# Reshaping a minibinder against MsrA

The target is bacterial peptide methionine sulfoxide reductase, MsrA: MADISNKEIYLAGGCFWGTEKYLSGIQGITNTSVGYANGNTENPTYQEVCNNNTGHAETVHVVYDPEKIDLAFILELYYDVINPTSVNKQGADEGSQYRTGIYYVDEEDLPVIRESLKELQKKYDKPIAIEVQPLKNYYMAEEYHQKYLDKNPNGYCHIRPDKFEKARMATK

The starting design is a 74-residue minibinder: REFDELDEEDRAIVLEKAEEFLESGAFDDYDREEAREFLREAAVEYLQELPKGRKFHLQDFAEKVDERLAKLQQ

Predicted starting complex, target first:
Amino acid sequence: MADISNKEIYLAGGCFWGTEKYLSGIQGITNTSVGYANGNTENPTYQEVCNNNTGHAETVHVVYDPEKIDLAFILELYYDVINPTSVNKQGADEGSQYRTGIYYVDEEDLPVIRESLKELQKKYDKPIAIEVQPLKNYYMAEEYHQKYLDKNPNGYCHIRPDKFEKARMATK
Amino acid sequence: REFDELDEEDRAIVLEKAEEFLESGAFDDYDREEAREFLREAAVEYLQELPKGRKFHLQDFAEKVDERLAKLQQ
Repeated sequence: MADISNKEIYLAGGCFWGTEKYLSGIQGITNTSVGYANGNTENPTYQEVCNNNTGHAETVHVVYDPEKIDLAFILELYYDVINPTSVNKQGADEGSQYRTGIYYVDEEDLPVIRESLKELQKKYDKPIAIEVQPLKNYYMAEEYHQKYLDKNPNGYCHIRPDKFEKARMATK
Repeated sequence: REFDELDEEDRAIVLEKAEEFLESGAFDDYDREEAREFLREAAVEYLQELPKGRKFHLQDFAEKVDERLAKLQQ
């Protein structure tokens, strides 16, 4: 059986430009890409996702080294940059493509995700709106969107800059 | 492009979206009032080019902003 030394998780947290920039700066995350996940169409374009009710969420594929960081810690950092009770909106970005979600590949991650969300719910009176599903599909976004904020450091980002320093300095 | 030629609804959208984009922090390194004026002009152009029925998404608008900024720096 192929042994994947790294693990993966798919995280939707609003505009994937800011979400990718944030997650890629976390120690122990080894690779990221952005795309469209868990929708109802195949091979969508960015414009279709924006305009055509495709059901896809803007999503970051996260690859991480489990010897350096674990899923529970990644999830705590992810919660720091979203409004976890917001439905179909993050910051000024409104639309179902900007909904929050944790999409897993390894079924053994589900208990970790459930416990993490149980603890998060204690901090909020409103229901947590982060959906939890197995990854059903994922389509990499156009090259323009990959590493957008690395290529465009002054580009639009829905995440405030102080969040990035905290995450880069985080260890566990 | 002429902000004053827009109807009242479109003027409100331009003002709202330019302020939302400015509040993202993207232009924090620039003079605040110059950035605001630049973003409003870009938003007028973007809105006029936006097909009817399409929503004004800041992520999509950012491409117009990037294009205009690049031209100013040439």

The site on MsrA includes a patch around Cys15, Trp17, Tyr46, Glu58 and Tyr98, along with helical Tyr144 and Tyr148 and loops carrying Ala92 and Tyr156. The binder meets it with its first helix, its third helix and the loop before the third. Nothing here has been made or tested: structures and outcomes alike are computed.

Each round makes replacements in the binder and compares the result with the baseline, the best design so far.

## Round 1: p.His57Lys, p.Asp66Thr

Here's what p.His57Lys and p.Asp66Thr do together: they sharply lower predicted affinity. In the loop, Lys57 still touches target Cys50 but lacks histidine's hydrogen bond to its backbone. On helix 3, Thr66 keeps the bond to target Tyr148, while binder Asp60 loses one to target Gln47. These losses may contribute, but neither replacement can be singled out. Both are dropped.

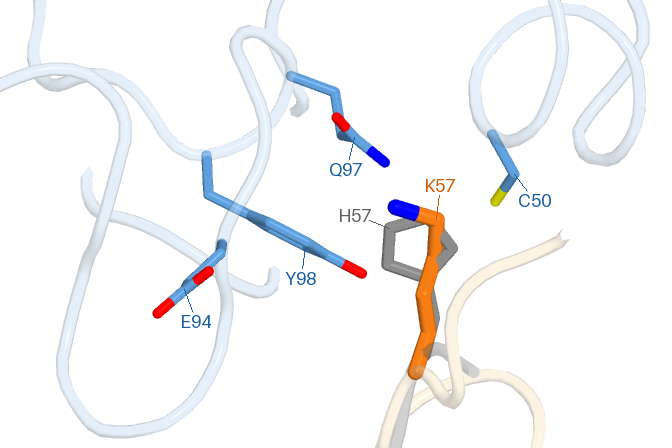
The p.His57Lys site, with the old side chain gray, the new one orange and target Cys50, Glu94, Gln97 and Tyr98 blue. Here and below, any dashes link polar atoms that lie close in one sampled model; the discussion ignores those that don't recur across predictions.

## Round 2: p.Leu15Glu, p.Ala62Gly, p.Asp66Asn

With p.Leu15Glu, p.Ala62Gly and p.Asp66Asn, modelled binding deteriorates badly. Position 15 in helix 1 has no lasting target contact either way, and Asn66 still bonds to target Tyr148. Gly62 gives up alanine's contact with target Trp17 and may loosen helix 3, making it a plausible suspect. The baseline stands.

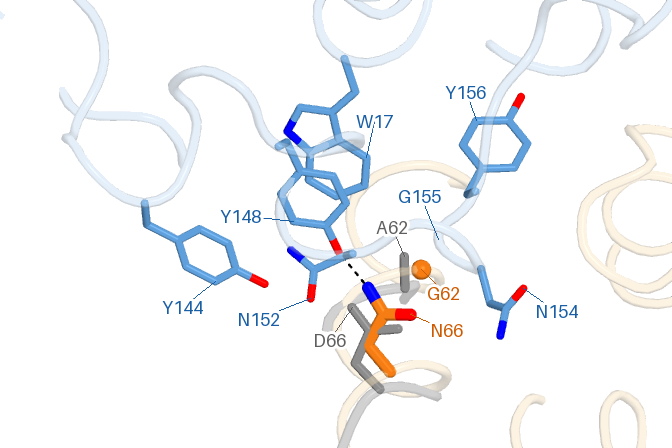
The p.Asp66Asn and p.Ala62Gly sites near target Trp17, Tyr148 and Tyr156.

## Round 3: p.His57Phe, p.Leu58Met, p.Gln59Met

Relative to the baseline, the design with p.His57Phe, p.Leu58Met and p.Gln59Met is predicted to bind about the same. Phe57 trades its backbone partner at target Cys50 for contact with Tyr98, and Met58 reaches target Ala92 and Asp93. Met59, on helix 3, adds contact with target Phe16 but forfeits glutamine's hydrogen bonds to Glu58 and Tyr98. Extra packing may offset the lost bonds. None is kept.

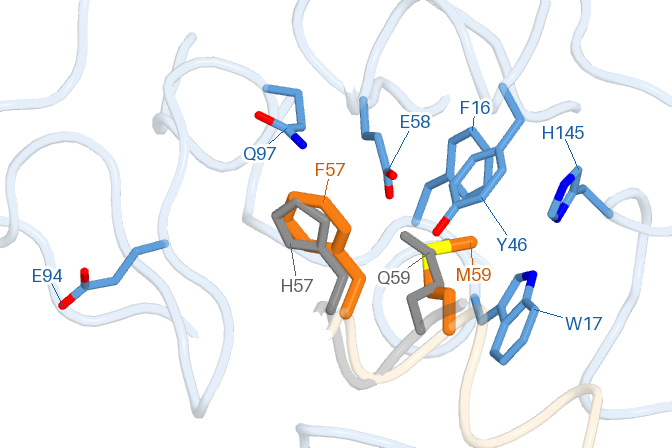
The p.Gln59Met and p.His57Phe sites with target Phe16, Trp17, Tyr46 and Glu58.

## Round 4: p.Phe21Tyr

The p.Phe21Tyr change helps predicted binding. The ring on helix 1 still rests against target Tyr156, and the residue now hydrogen-bonds to that tyrosine's backbone too. An added hydroxyl seems well suited to a loop with exposed peptide groups. Tyr21 joins the baseline.

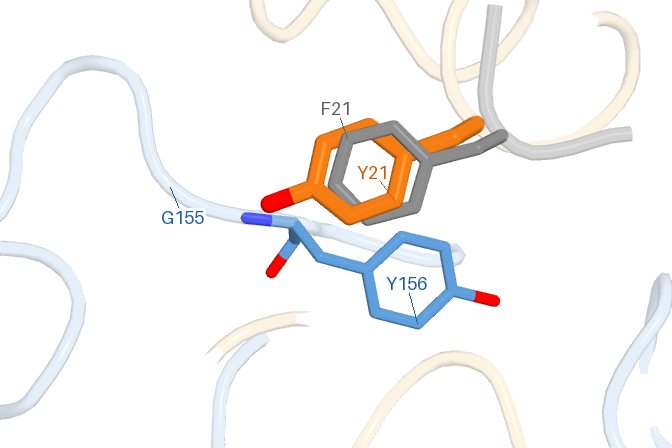
The p.Phe21Tyr site beside target Gly155 and Tyr156.

## Round 5: p.His57Lys, p.Ala62Ser, p.Glu63Leu

Let's talk about p.His57Lys, p.Ala62Ser and p.Glu63Leu. Together they improve modelled binding. On helix 3, Glu63 only grazed target Tyr144, whereas Leu63 nestles among Trp17, Tyr46, Tyr144 and Tyr148, a natural home for a nonpolar side chain. Ser62 keeps the contact with target Trp17 and bonds to the Tyr156 backbone.

Lys57 again lacks the bond to target Cys50, so that loss can evidently be absorbed. The credit is shared, and all three are carried forward.

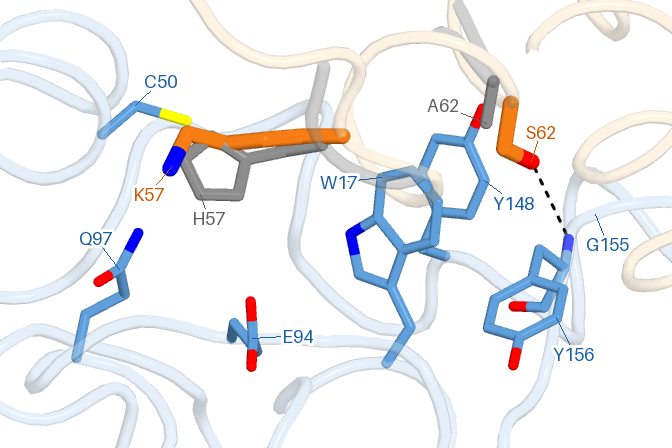
The p.His57Lys and p.Ala62Ser sites with target Trp17, Cys50 and Tyr156.

## Round 6: p.Glu20Ile, p.Leu58Met

Here's what p.Glu20Ile and p.Leu58Met do: they raise predicted affinity. On helix 1, Glu20 was only brushing target Ala92 and Tyr156, while Ile20 sits against both. Met58 keeps leucine's contact with target Tyr156 and adds Ala92. The pair probably covers this nonpolar surface more fully, and both enter the baseline.

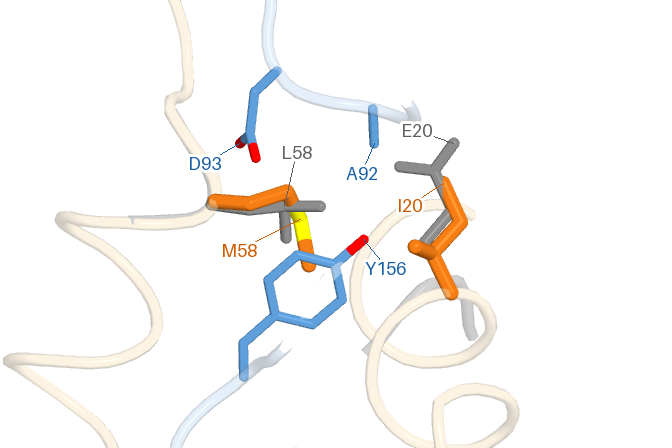
The p.Leu58Met and p.Glu20Ile sites around target Ala92, Asp93 and Tyr156.

## Round 7: p.Ile20Phe, p.Phe27Thr

With p.Ile20Phe and p.Phe27Thr, computed binding deteriorates steeply. Phe20 extends to target Gly91, but Thr27, in the loop after helix 1, largely loses phenylalanine's contact with target Asn154. Binder Ser24, Lys57 and Leu63 also shed contacts. Extra bulk at 20 or lost bulk at 27 could be unsettling the fit. Neither stays.

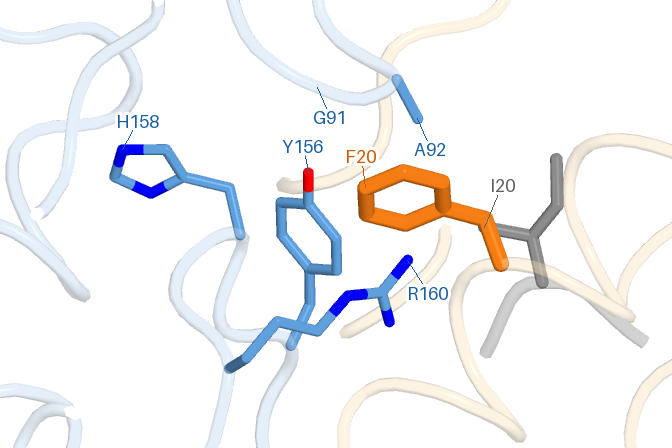
The p.Ile20Phe site near target Gly91, Ala92 and Tyr156.

## Round 8: p.Tyr21Glu, p.Arg54Gln

Relative to the baseline, the design with p.Tyr21Glu and p.Arg54Gln is expected to bind far worse. In the loop, Gln54 still touches and bonds to target Asn51. Tyr21 had been bonding to the backbones of target Asn154 and Tyr156 and lying against Gly155 and Tyr156; Glu21 keeps almost none of this. The missing ring is the likelier cause, and the pair is discarded.

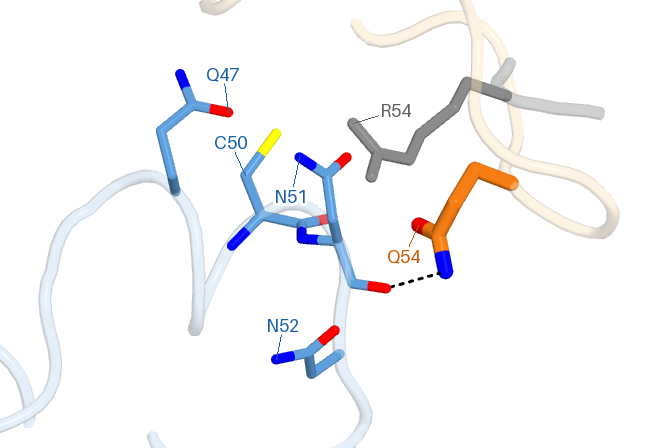
The p.Arg54Gln site near target Cys50, Asn51 and Asn52.

## Round 9: p.Lys55Asn, p.Asp66Asn

The combined p.Lys55Asn and p.Asp66Asn change is roughly neutral for predicted binding. The loop loses Lys55's salt bridge to target Glu94, and position 66 switches its hydrogen bond from target Tyr148 to Asn152. Neither original interaction looks essential. The baseline is unchanged.

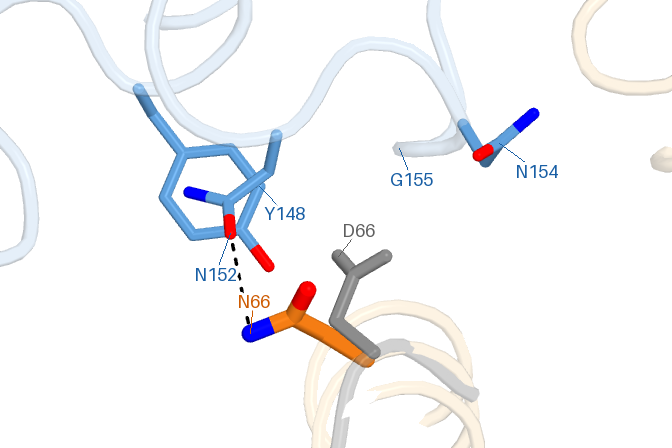
The p.Asp66Asn site with target Tyr148, Asn152 and Asn154.

## Round 10: p.Gln59Asp

Let's talk about p.Gln59Asp. It severely hurts modelled binding. Gln59 lies against target Cys15, Trp17 and Tyr46 and hydrogen-bonds to Tyr46, Glu58 and Tyr98. The shorter aspartate retains only the Trp17 contact and puts negative charge near target Glu58 and Asp93. Lost reach and repulsion probably both matter, so glutamine stays.

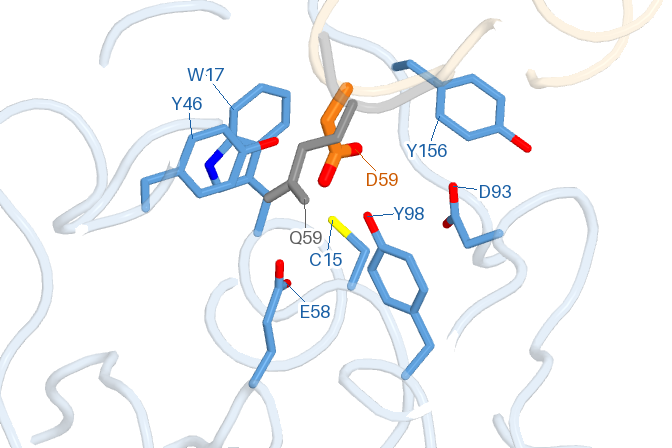
The p.Gln59Asp site among target Trp17, Tyr46, Glu58 and Asp93.

## Round 11: p.Tyr21Trp

Here's what p.Tyr21Trp does: it lowers predicted affinity. Tryptophan still covers target Gly155 and Tyr156 and bonds to the Asn154 backbone, but misses the Tyr156 backbone. Binder Ile20 and Ser24 also lose touch with target Tyr156, suggesting the larger ring disturbs its neighbours. Tyrosine remains.

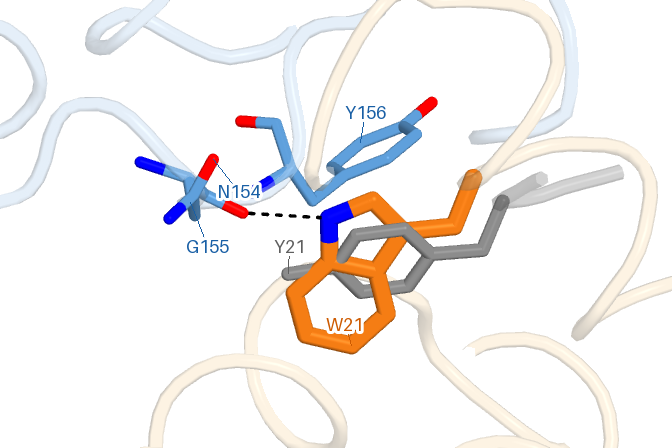
The p.Tyr21Trp site beside target Asn154, Gly155 and Tyr156.

## Round 12: p.Gln59Glu, p.Asp60Glu

With p.Gln59Glu and p.Asp60Glu, modelled binding deteriorates. Glu59 preserves most of glutamine's contacts, but the hydrogen bond to target Glu58 becomes a meeting of like charges. Next along helix 3, Glu60 loses aspartate's bond and close contact with target Tyr46. Either could contribute, and neither is kept.

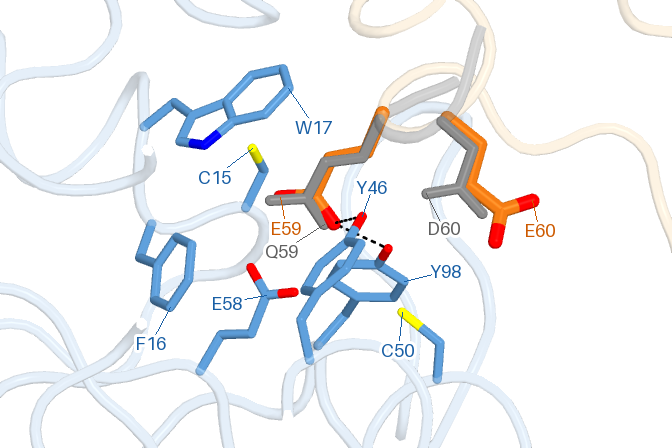
The p.Gln59Glu and p.Asp60Glu sites with target Trp17, Tyr46, Glu58 and Tyr98.

## Round 13: p.Ala12Arg, p.Ala43Gly, p.Asp66Thr

Relative to the baseline, the design with p.Ala12Arg, p.Ala43Gly and p.Asp66Thr is predicted to bind about equally well. Positions 12 and 43, in helices 1 and 2, make no sustained target contact before or after. Thr66 reproduces aspartate's contacts with target Tyr148 and Asn152, so charge seems unnecessary there. The baseline holds.

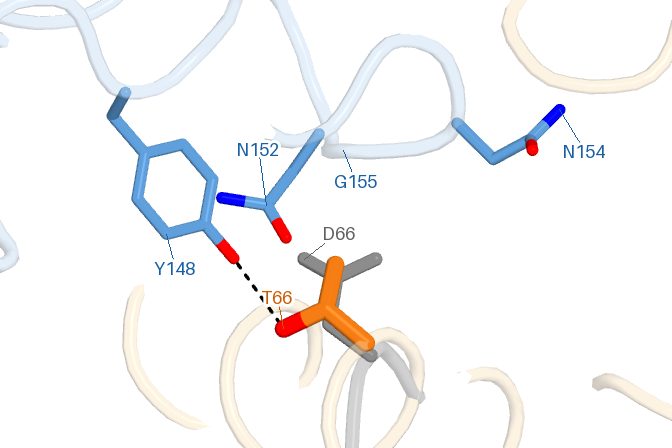
The p.Asp66Thr site near target Tyr148 and Asn152.

## Round 14: p.Glu2Tyr, p.Glu23Asn, p.Asp66Thr

The combined p.Glu2Tyr, p.Glu23Asn and p.Asp66Thr change is about neutral for computed binding. Position 2, near the N-terminus, and position 23, in helix 1, do not engage the target in either form. Thr66 bonds to target Tyr148, though with less packing than aspartate. This tolerance leaves round 1's large drop poorly explained by its contacts. Nothing is carried forward.

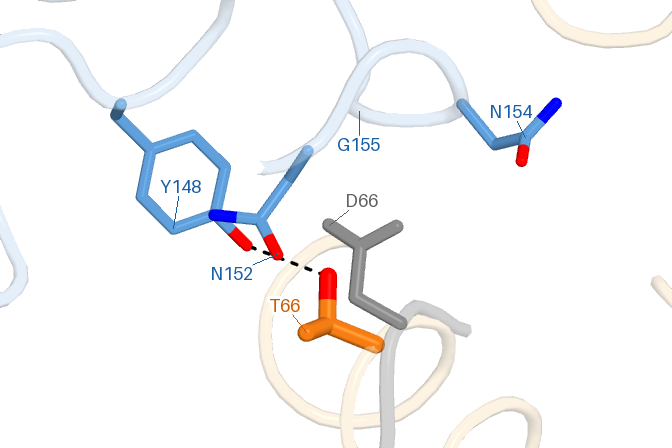
The p.Asp66Thr site with target Tyr148, Asn152, Asn154 and Gly155.

## Round 15: p.Tyr21Gln, p.Leu63Asp

Let's talk about p.Tyr21Gln and p.Leu63Asp. Together they greatly weaken predicted binding. Gln21 keeps the bond to target Asn154 but loses Gly155 and the Tyr156 backbone. Asp63 gains hydrogen bonds to target Tyr144 and Tyr148 while abandoning Trp17 and Tyr46. New polar bonds apparently cannot make up for the lost packing, and both replacements are dropped.

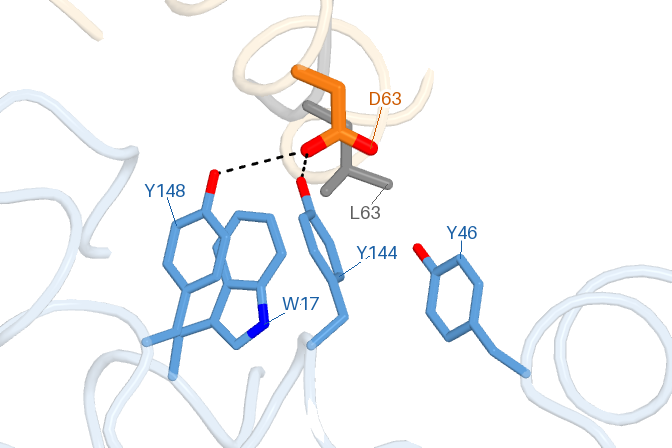
The p.Leu63Asp site among target Trp17, Tyr46, Tyr144 and Tyr148.

## Round 16: p.Arg54Ala

Here's what p.Arg54Ala does: it leaves predicted affinity about unchanged. Alanine gives up arginine's hydrogen bond and contact with target Asn51, so that interaction seems to contribute little. This also points further toward Glu21 as the trouble in round 8. The baseline keeps arginine.

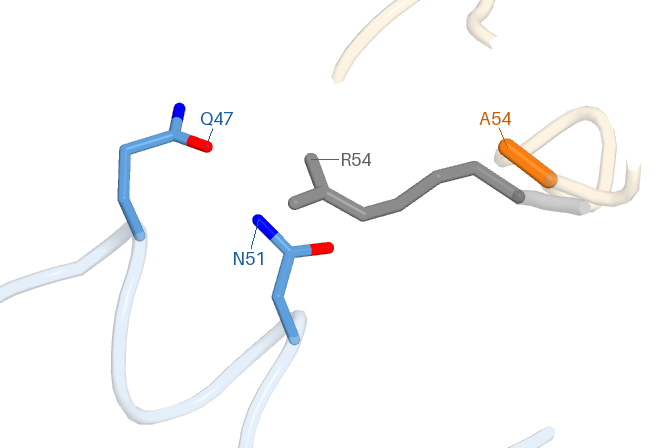
The p.Arg54Ala site near target Gln47 and Asn51.

## Round 17: p.Gln59Trp

With p.Gln59Trp, modelled binding deteriorates sharply. Tryptophan touches target Cys15, Trp17, Asp93 and Tyr98 but makes none of glutamine's hydrogen bonds, and binder Lys57 and Asp60 lose contacts. Methionine also lacked those bonds in round 3's neutral combination, so rigid bulk is probably part of the problem. Gln59 stays.

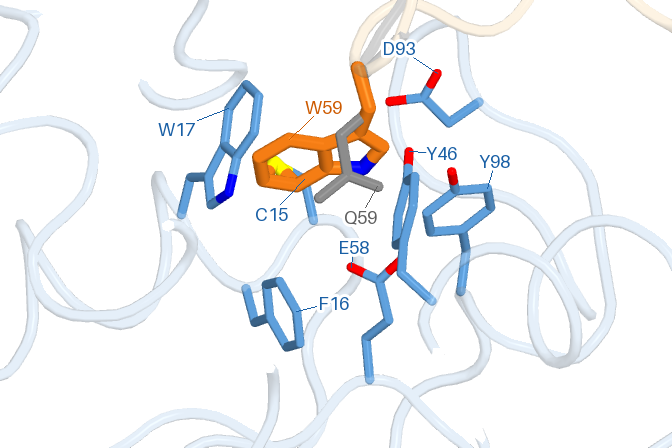
The p.Gln59Trp site among target Cys15, Trp17, Tyr46, Asp93 and Tyr98.

## The resulting design

The best design overall comes from round 6: REFDELDEEDRAIVLEKAEIYLESGAFDDYDREEAREFLREAAVEYLQELPKGRKFKMQDFSLKVDERLAKLQQ

It carries p.Glu20Ile, p.Phe21Tyr, p.His57Lys, p.Leu58Met, p.Ala62Ser and p.Glu63Leu. It is predicted to bind far better than the start, and its interface is modelled with confidence.

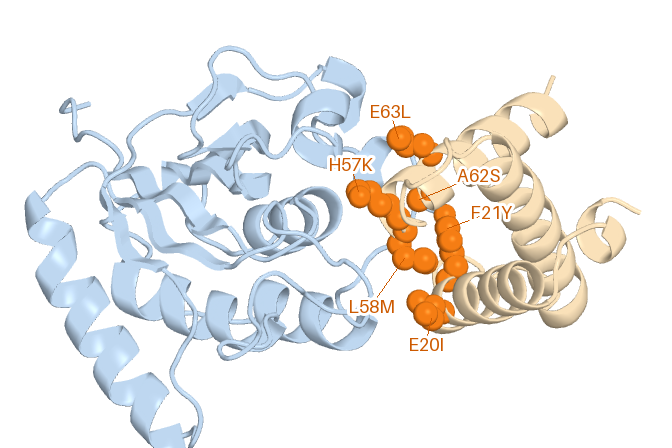
The whole final complex, with the target pale blue, the binder pale orange and side chains that differ from the start as orange spheres.

## What MsrA wants from a binder

The predictions favor surrounding target Tyr156 and its loop. Tyrosine at binder position 21 supplies both a ring and backbone hydrogen bonds, outperforming phenylalanine and tryptophan. Nonpolar Ile20 and Met58 span target Ala92 and Tyr156, small polar Ser62 reaches the Tyr156 backbone, and Leu63 fills the aromatic patch by Trp17. These four were gained in combinations, so their individual worth is uncertain.

At binder position 59, the models favor a slender, uncharged side chain long enough to reach the patch around target Cys15, such as glutamine. Binder Phe27 and Asp60 are worth preserving, though each was replaced only alongside another change. Positions 54, 55 and 66 look more forgiving.

The predictions argue against acids or tryptophan at 59 and, with less certainty, against glycine at 62, glutamate or glutamine at 21, and aspartate at 63.